# Changes to an antibody Fv against a VPA1267 family protein

The target was a VPA1267 family protein from Pseudomonadota: MANGRQLSRENFETFLVWMASKSDQDFQSLESRGVLSRTKVSRECGFSKSSLDQNPHIKKALRTLESELRDRGVLPSLVKRS

The starting Fv, with heavy (HC) and light (LC) chains each numbered sequentially: VH: EVQLQQSGAELVRPGASVKLSCTASGFDDDDADMHWVKQRPEQGLEWIGRIILFYGIIRYAPKFQDKATITADTSSNTAYLQLSSLTSEDTAVYYCTRSPLTPNPRFQYWGQGTTLTVSS VL: DIQMTQTTSSLSASLGDRVTISCRASQDVKYYLNWYQQKPDGTVKLLIYYGNKLYSGVPSRFSGSGSGTDYSLTISNLEQEDIATYFCQQSRILPATFGGGTKVEIK

Structure prediction before any mutation:
């Protein structure tokens, strides 16, 4: 098993635990310009912002989380242009 | 277009093992969880456990840790539930379900269910 | 584990009625409460998540309400196709747990 895959799996598990530990108020405090601050998220998870940004599974889970937080009013709605 | 297709009904003897399967198709989201749920008329719905398909990360409900083994084959988008040392208590309908990858699952998609009958 | 209780195991109502199904948790689930419909043929569908969010494609006659330990599912205008068993499920703390179900019948 490659070291890169093991690190990605460990970072993903850390991210899951991190998400589960947060209340809606906690997520509101992490808001910056309509999204959760990747700098603050990576700092709280204890791995680099590069590791956060380069893991496609974490990126997708984070986008899903942001969508859910918008749906319940924790994050602001995005401006739509059609 | 989104489908969870489960394997067919099983009739097995006490003491045997069985392996049930669930194949996902039509999903754009390969990061979802795959969950197993047991249903008996008197006991209702019971969550067995889940697997995160890409990483093979498994979690069991404590009451099923010694009964169930969840595995997957990511190349075929198939999850498996193996049940060991079968007894009449294992007679049930077993569902696979899929949730977005969140700490607070919501079961958006359900397979059709697999009936397992354990008969002496 | 969080225990989920639906004290009403079955109810009968007329077409067009407003039907309310109750669900109680043994501890605060912080809106992590989902509702499912199981048809007589065994088909299961998600109706409501996060206490009151209507899942995509679900008719607007379904709504969820409540907070803390007490939640409800309401069908505002009962239709024939709503004959089913309805389950609540908490997702705050694993293992996920379900209420015992409430069977809705047309009288």

All structures and binding effects described here were predicted by computation, not measured.

## HC Y55T

In the starting design, which served as the first template, HC Y55 of CDR-H2 lay against target S8, R9, F12 and H57, with a hydrogen bond to N55 and a backbone hydrogen bond to R9. With threonine there, the Fv was predicted to bind far more loosely. No reliable pose emerged, possibly because threonine was too short to span the surface that the ring had covered. The change was dropped.

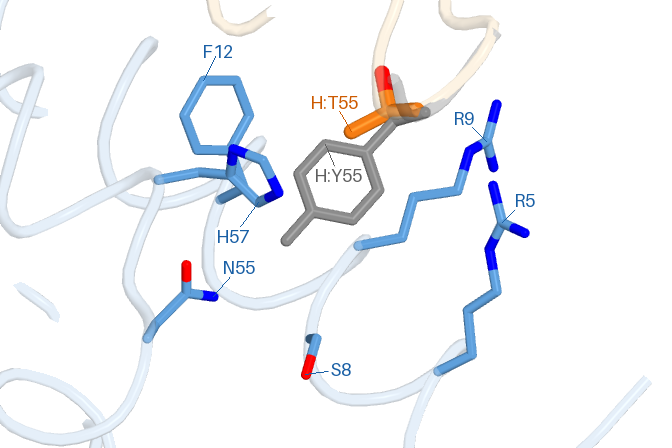
HC Y55T laid onto the earlier pose, with the old side chain gray, the new one orange, and target residues including R9, F12 and H57 blue. Throughout, dashed lines are the polar contacts of just the one model drawn; only those that persist from model to model count as bonds in the text.

## HC I52V

HC I52, also in CDR-H2, touched target F12. The valine variant was about equal to the template in predicted binding and was not kept. Valine still reached F12, suggesting that this contact did not need the extra carbon. Elsewhere, LC Y32 gained a hydrogen bond to target D24, while HC D29 lost its salt bridge to target K60 and LC Y50 its hydrogen bond to target R72.

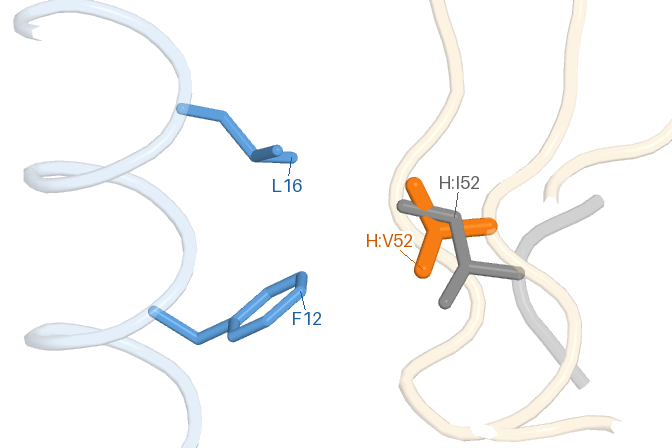
HC I52V beside target F12 and L16.

## HC D28Y and LC K53R

HC D28 in CDR-H1 had no lasting target contact, while LC K53 in CDR-L2 hydrogen-bonded to the backbone of target D71. For computed binding, the pair was roughly neutral, and the template stood. The tyrosine found no steady partner. Arginine, a donor like lysine, preserved the bond and also leaned on target R72.

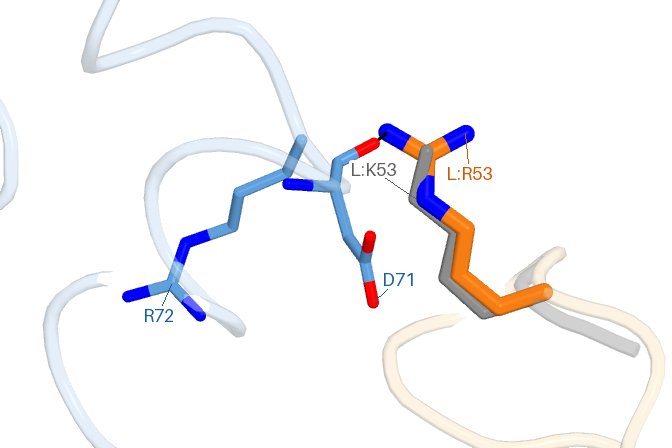
LC K53R beside target D71 and R72.

## HC L101I and LC Y32L

HC L101 in CDR-H3 rested on target F12, and LC Y32 in CDR-L1 grazed target D24 and R72. With both changes, the Fv was predicted to bind more tightly and became the template.

Isoleucine stayed on F12, and leucine only brushed R72. LC Y50 left target D24 and R72 to hydrogen-bond with target E68, which also gained a bond from HC T102. This rearrangement may have supplied the benefit, but neither change could be credited alone.

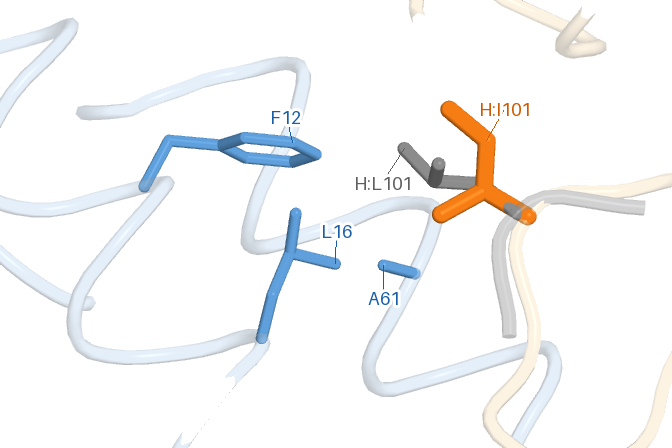
HC L101I beside target F12, L16 and A61.

## HC F54L and LC L32I

HC F54 in CDR-H2 lay against target H57, while LC L32 skimmed target R72. The double variant was a far weaker predicted binder than the template and was discarded. It had no dependable pose. Losing the ring against H57 was a plausible cause, although the LC change may have contributed.

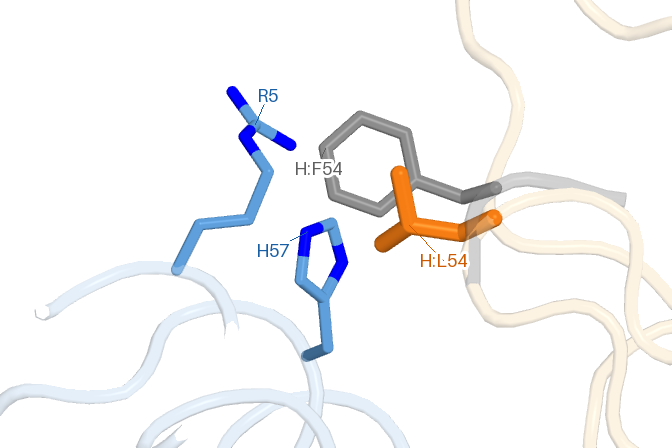
HC F54L beside target R5 and H57.

## HC Y55L

HC Y55 still covered target S8, R9, F12 and H57. For modelled binding, leucine was strongly detrimental, so tyrosine stayed. Leucine reached F12 and H57 but not S8 or R9, and LC Y50 lost its hold on target E68. Hydrophobicity alone apparently could not replace the tyrosine's length and flat face.

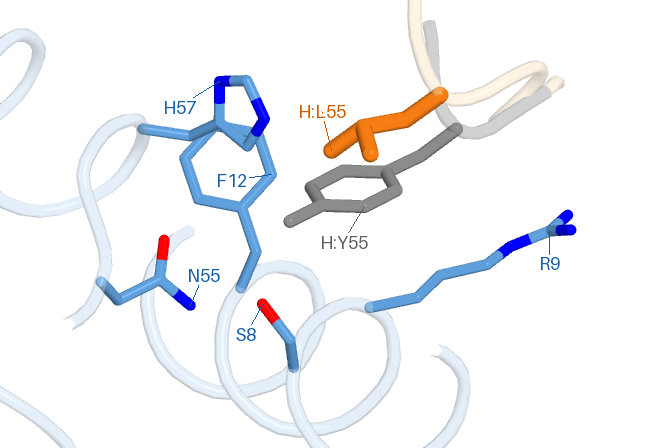
HC Y55L beside target S8, R9, F12, N55 and H57.

## HC D31S

HC D31 in CDR-H1 sat against target K60. With serine, the Fv was expected to bind much like the template, which was retained. Serine hydrogen-bonded to K60, and HC D30 and Y55 gained bonds to target H57, perhaps offsetting the lost charge.

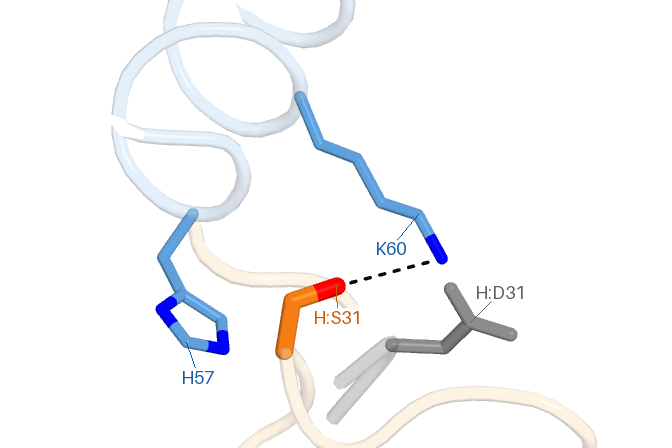
HC D31S beside target H57 and K60.

## HC D33F

HC D33 in CDR-H1 had no consistent partner on the target. The phenylalanine variant was a stronger predicted binder and became the template. Its ring only grazed target L16, while LC Y50 regained contact with target R72 and LC K53 its bond to the target D71 backbone. Replacing a carboxylate near nonpolar surface may have lowered the cost of shedding water.

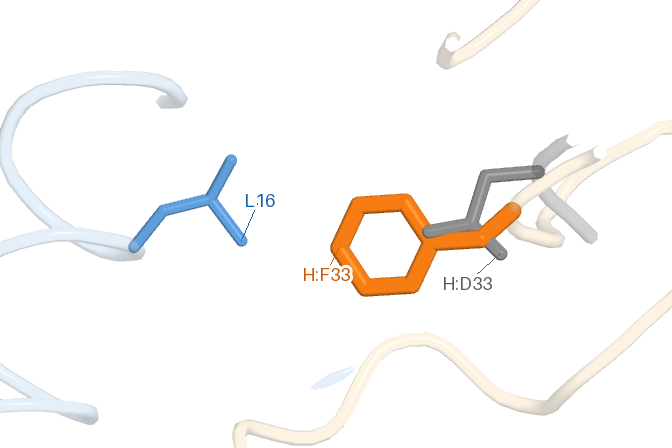
HC D33F beside target L16.

## HC F54S and HC Y55T

Both rings touched target F12 and H57, and HC Y55 also engaged target S8 and R9. For predicted binding, the pair was detrimental, and it was dropped. Serine scarcely reached H57, while threonine kept F12 and H57 but lost S8 and R9. New contacts, including a backbone hydrogen bond from HC G56 to target R9, seemingly could not make up for the missing aromatic surface.

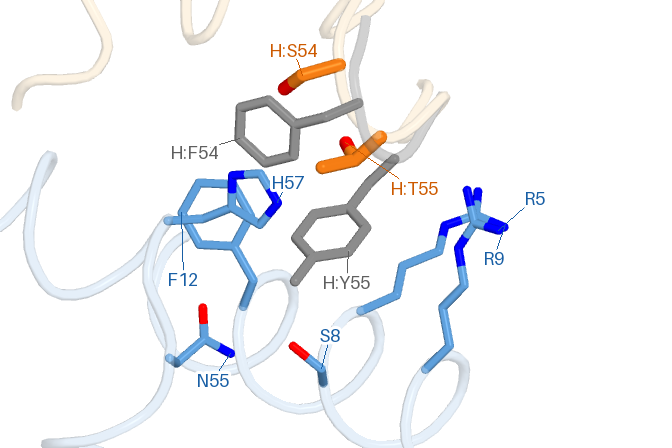
HC F54S and Y55T among target residues including S8, R9, F12 and H57.

## LC K53H

LC K53 lay along target D71 and hydrogen-bonded to its backbone. With histidine, modelled binding was about the same, and lysine stayed. The shorter side chain lost the bond and only brushed D71, while LC Y50 gained a hydrogen bond to target R72. The lost bond was probably either minor or compensated.

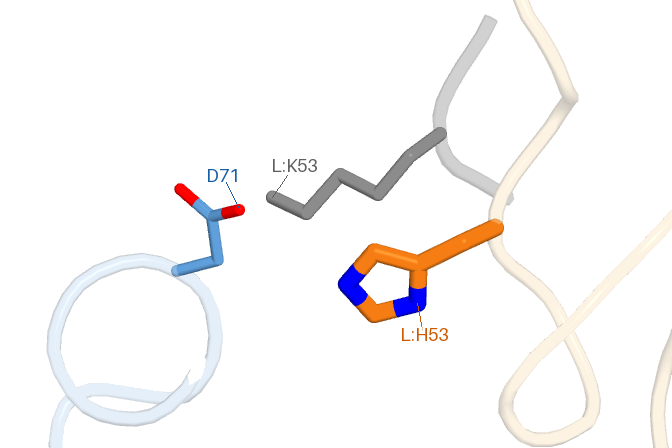
LC K53H beside target D71.

## HC D31Y and HC F54S

HC D31 touched target K60 and hydrogen-bonded to target H57, while HC F54 contacted target F12 and H57. This variant was a far weaker binder by prediction and was not kept.

The new tyrosine reached target F12, K60 and A61, bonding to the A61 backbone, but serine made no stable contact. HC Y55, I57 and I101 lost target S8, R9 and F12, respectively. Crowding by the new ring, loss of the old one, or both could have been responsible.

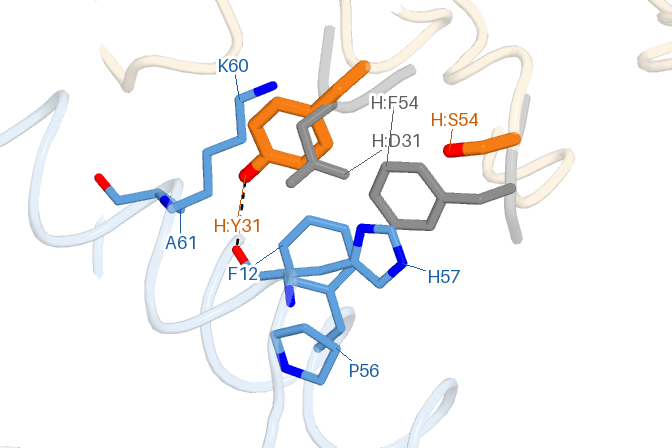
HC D31Y and F54S beside target F12, P56, H57, K60 and A61.

## LC K53R

LC K53, still bonded to the target D71 backbone, was now changed to arginine alone. For computed binding, this was essentially neutral, and the template stood. Arginine reproduced the lysine's contacts, consistent with a tolerant position.

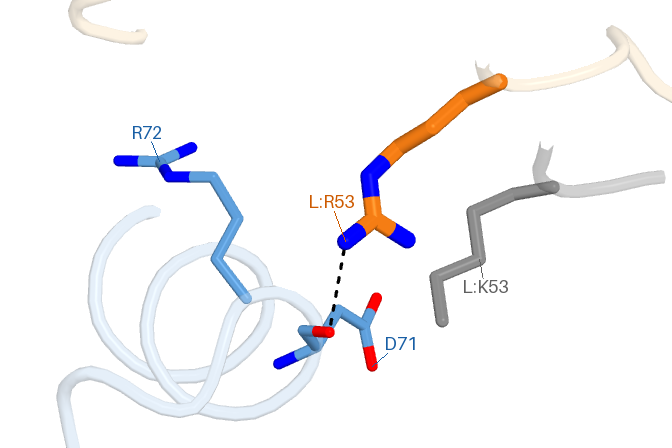
LC K53R with target D71 and R72.

## HC I57E

HC I57 in CDR-H2 lay across R9, E13 and L16 of a target helix. With glutamate, the Fv was predicted to bind more loosely, so isoleucine stayed. Glutamate held none of those contacts, and HC Y55 lost target S8. Reduced nonpolar surface and repulsion from E13 likely outweighed any attraction to R9.

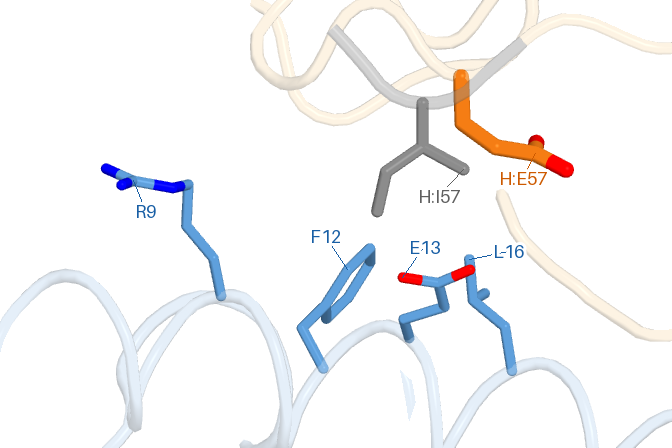
HC I57E beside target R9, F12, E13 and L16.

## HC D30N and LC Y49F

HC D30 in CDR-H1 had no persistent contact, and framework residue LC Y49 just brushed target D71. The variant was hardly different from the template in predicted binding and was not adopted. Neither new side chain engaged the target steadily, suggesting that the removed charge and hydroxyl had mattered little.

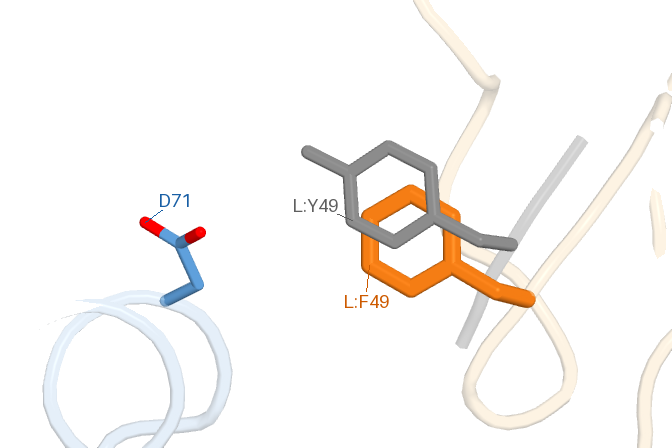
LC Y49F beside target D71.

## HC I52V

HC I52 now touched both F12 and L16 of the target. For modelled binding, valine was beneficial, and this design became the template. Valine kept F12 but gave up L16, against which HC F33 now settled. The same change had been neutral on the starting design, so the smaller side chain may have helped by making room for the ring introduced since.

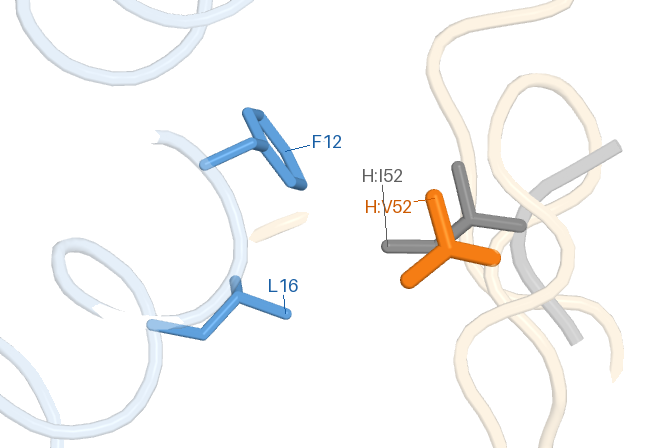
HC I52V with target F12 and L16.

## HC L53T and HC P100E

HC L53 in CDR-H2 made no sustained contact, and HC P100 in CDR-H3 skimmed target T64 and E68. With both changes, the Fv was predicted to bind more tightly, and both were kept. Threonine also lacked a steady partner, while glutamate rested against T64 without forming a salt bridge. That firmer contact or altered loop flexibility may have helped, but the contacts did not reveal which change mattered.

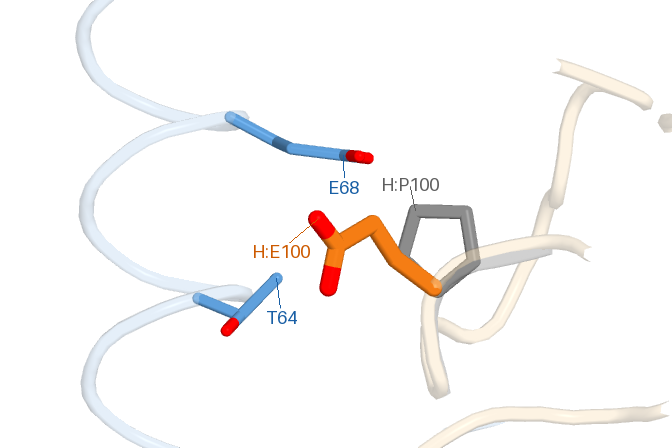
HC P100E beside target T64 and E68.

## The design with HC D33F, I52V, L53T, P100E, L101I and LC Y32L

The best design combined these changes. It had a confidently modelled interface and was predicted to bind far more tightly than the starting Fv.

Its sequence: VH: EVQLQQSGAELVRPGASVKLSCTASGFDDDDAFMHWVKQRPEQGLEWIGRIVTFYGIIRYAPKFQDKATITADTSSNTAYLQLSSLTSEDTAVYYCTRSEITPNPRFQYWGQGTTLTVSS VL: DIQMTQTTSSLSASLGDRVTISCRASQDVKYLLNWYQQKPDGTVKLLIYYGNKLYSGVPSRFSGSGSGTDYSLTISNLEQEDIATYFCQQSRILPATFGGGTKVEIK

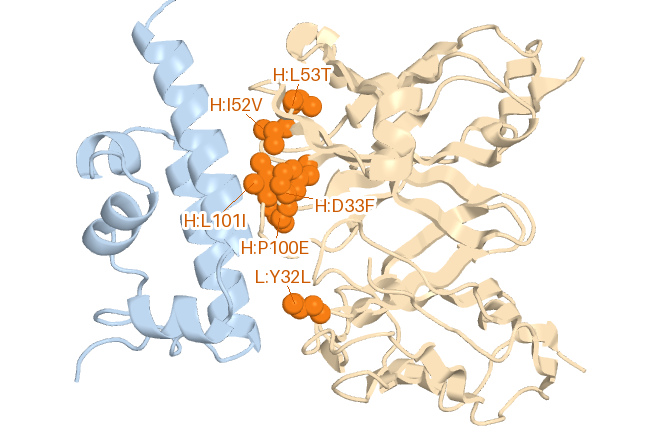
The final complex, with the target pale blue, the Fv pale orange and side chains differing from the start as orange spheres.

## What the predictions favored

The predictions favored aromatic and aliphatic coverage of target F12, H57 and their neighbors. HC Y55 was the clearest anchor, since threonine and leucine each cost much predicted binding. HC F54 also appeared to need its ring, although it was never changed alone. HC I57 suited the surface at target R9 and E13, and the favored arrangement around target F12 and L16 placed a compact HC V52 alongside aromatic HC F33, with HC I101 also on F12.

CDR-H3 extended the final interface: HC P103 met nonpolar target M19, F27 and L65, HC E100 and T102 met target T64, and HC R106 paired with target E68. Acidic HC D29 paired with target K60. These contacts were not tested individually. Other polar positions were forgiving, with HC D31 accepting serine and LC K53 accepting arginine or histidine.

The predictions disfavored shrinking the CDR-H2 aromatics, including trading HC F54 for a ring at HC position 31, and placing an acid at HC position 57 beside target E13.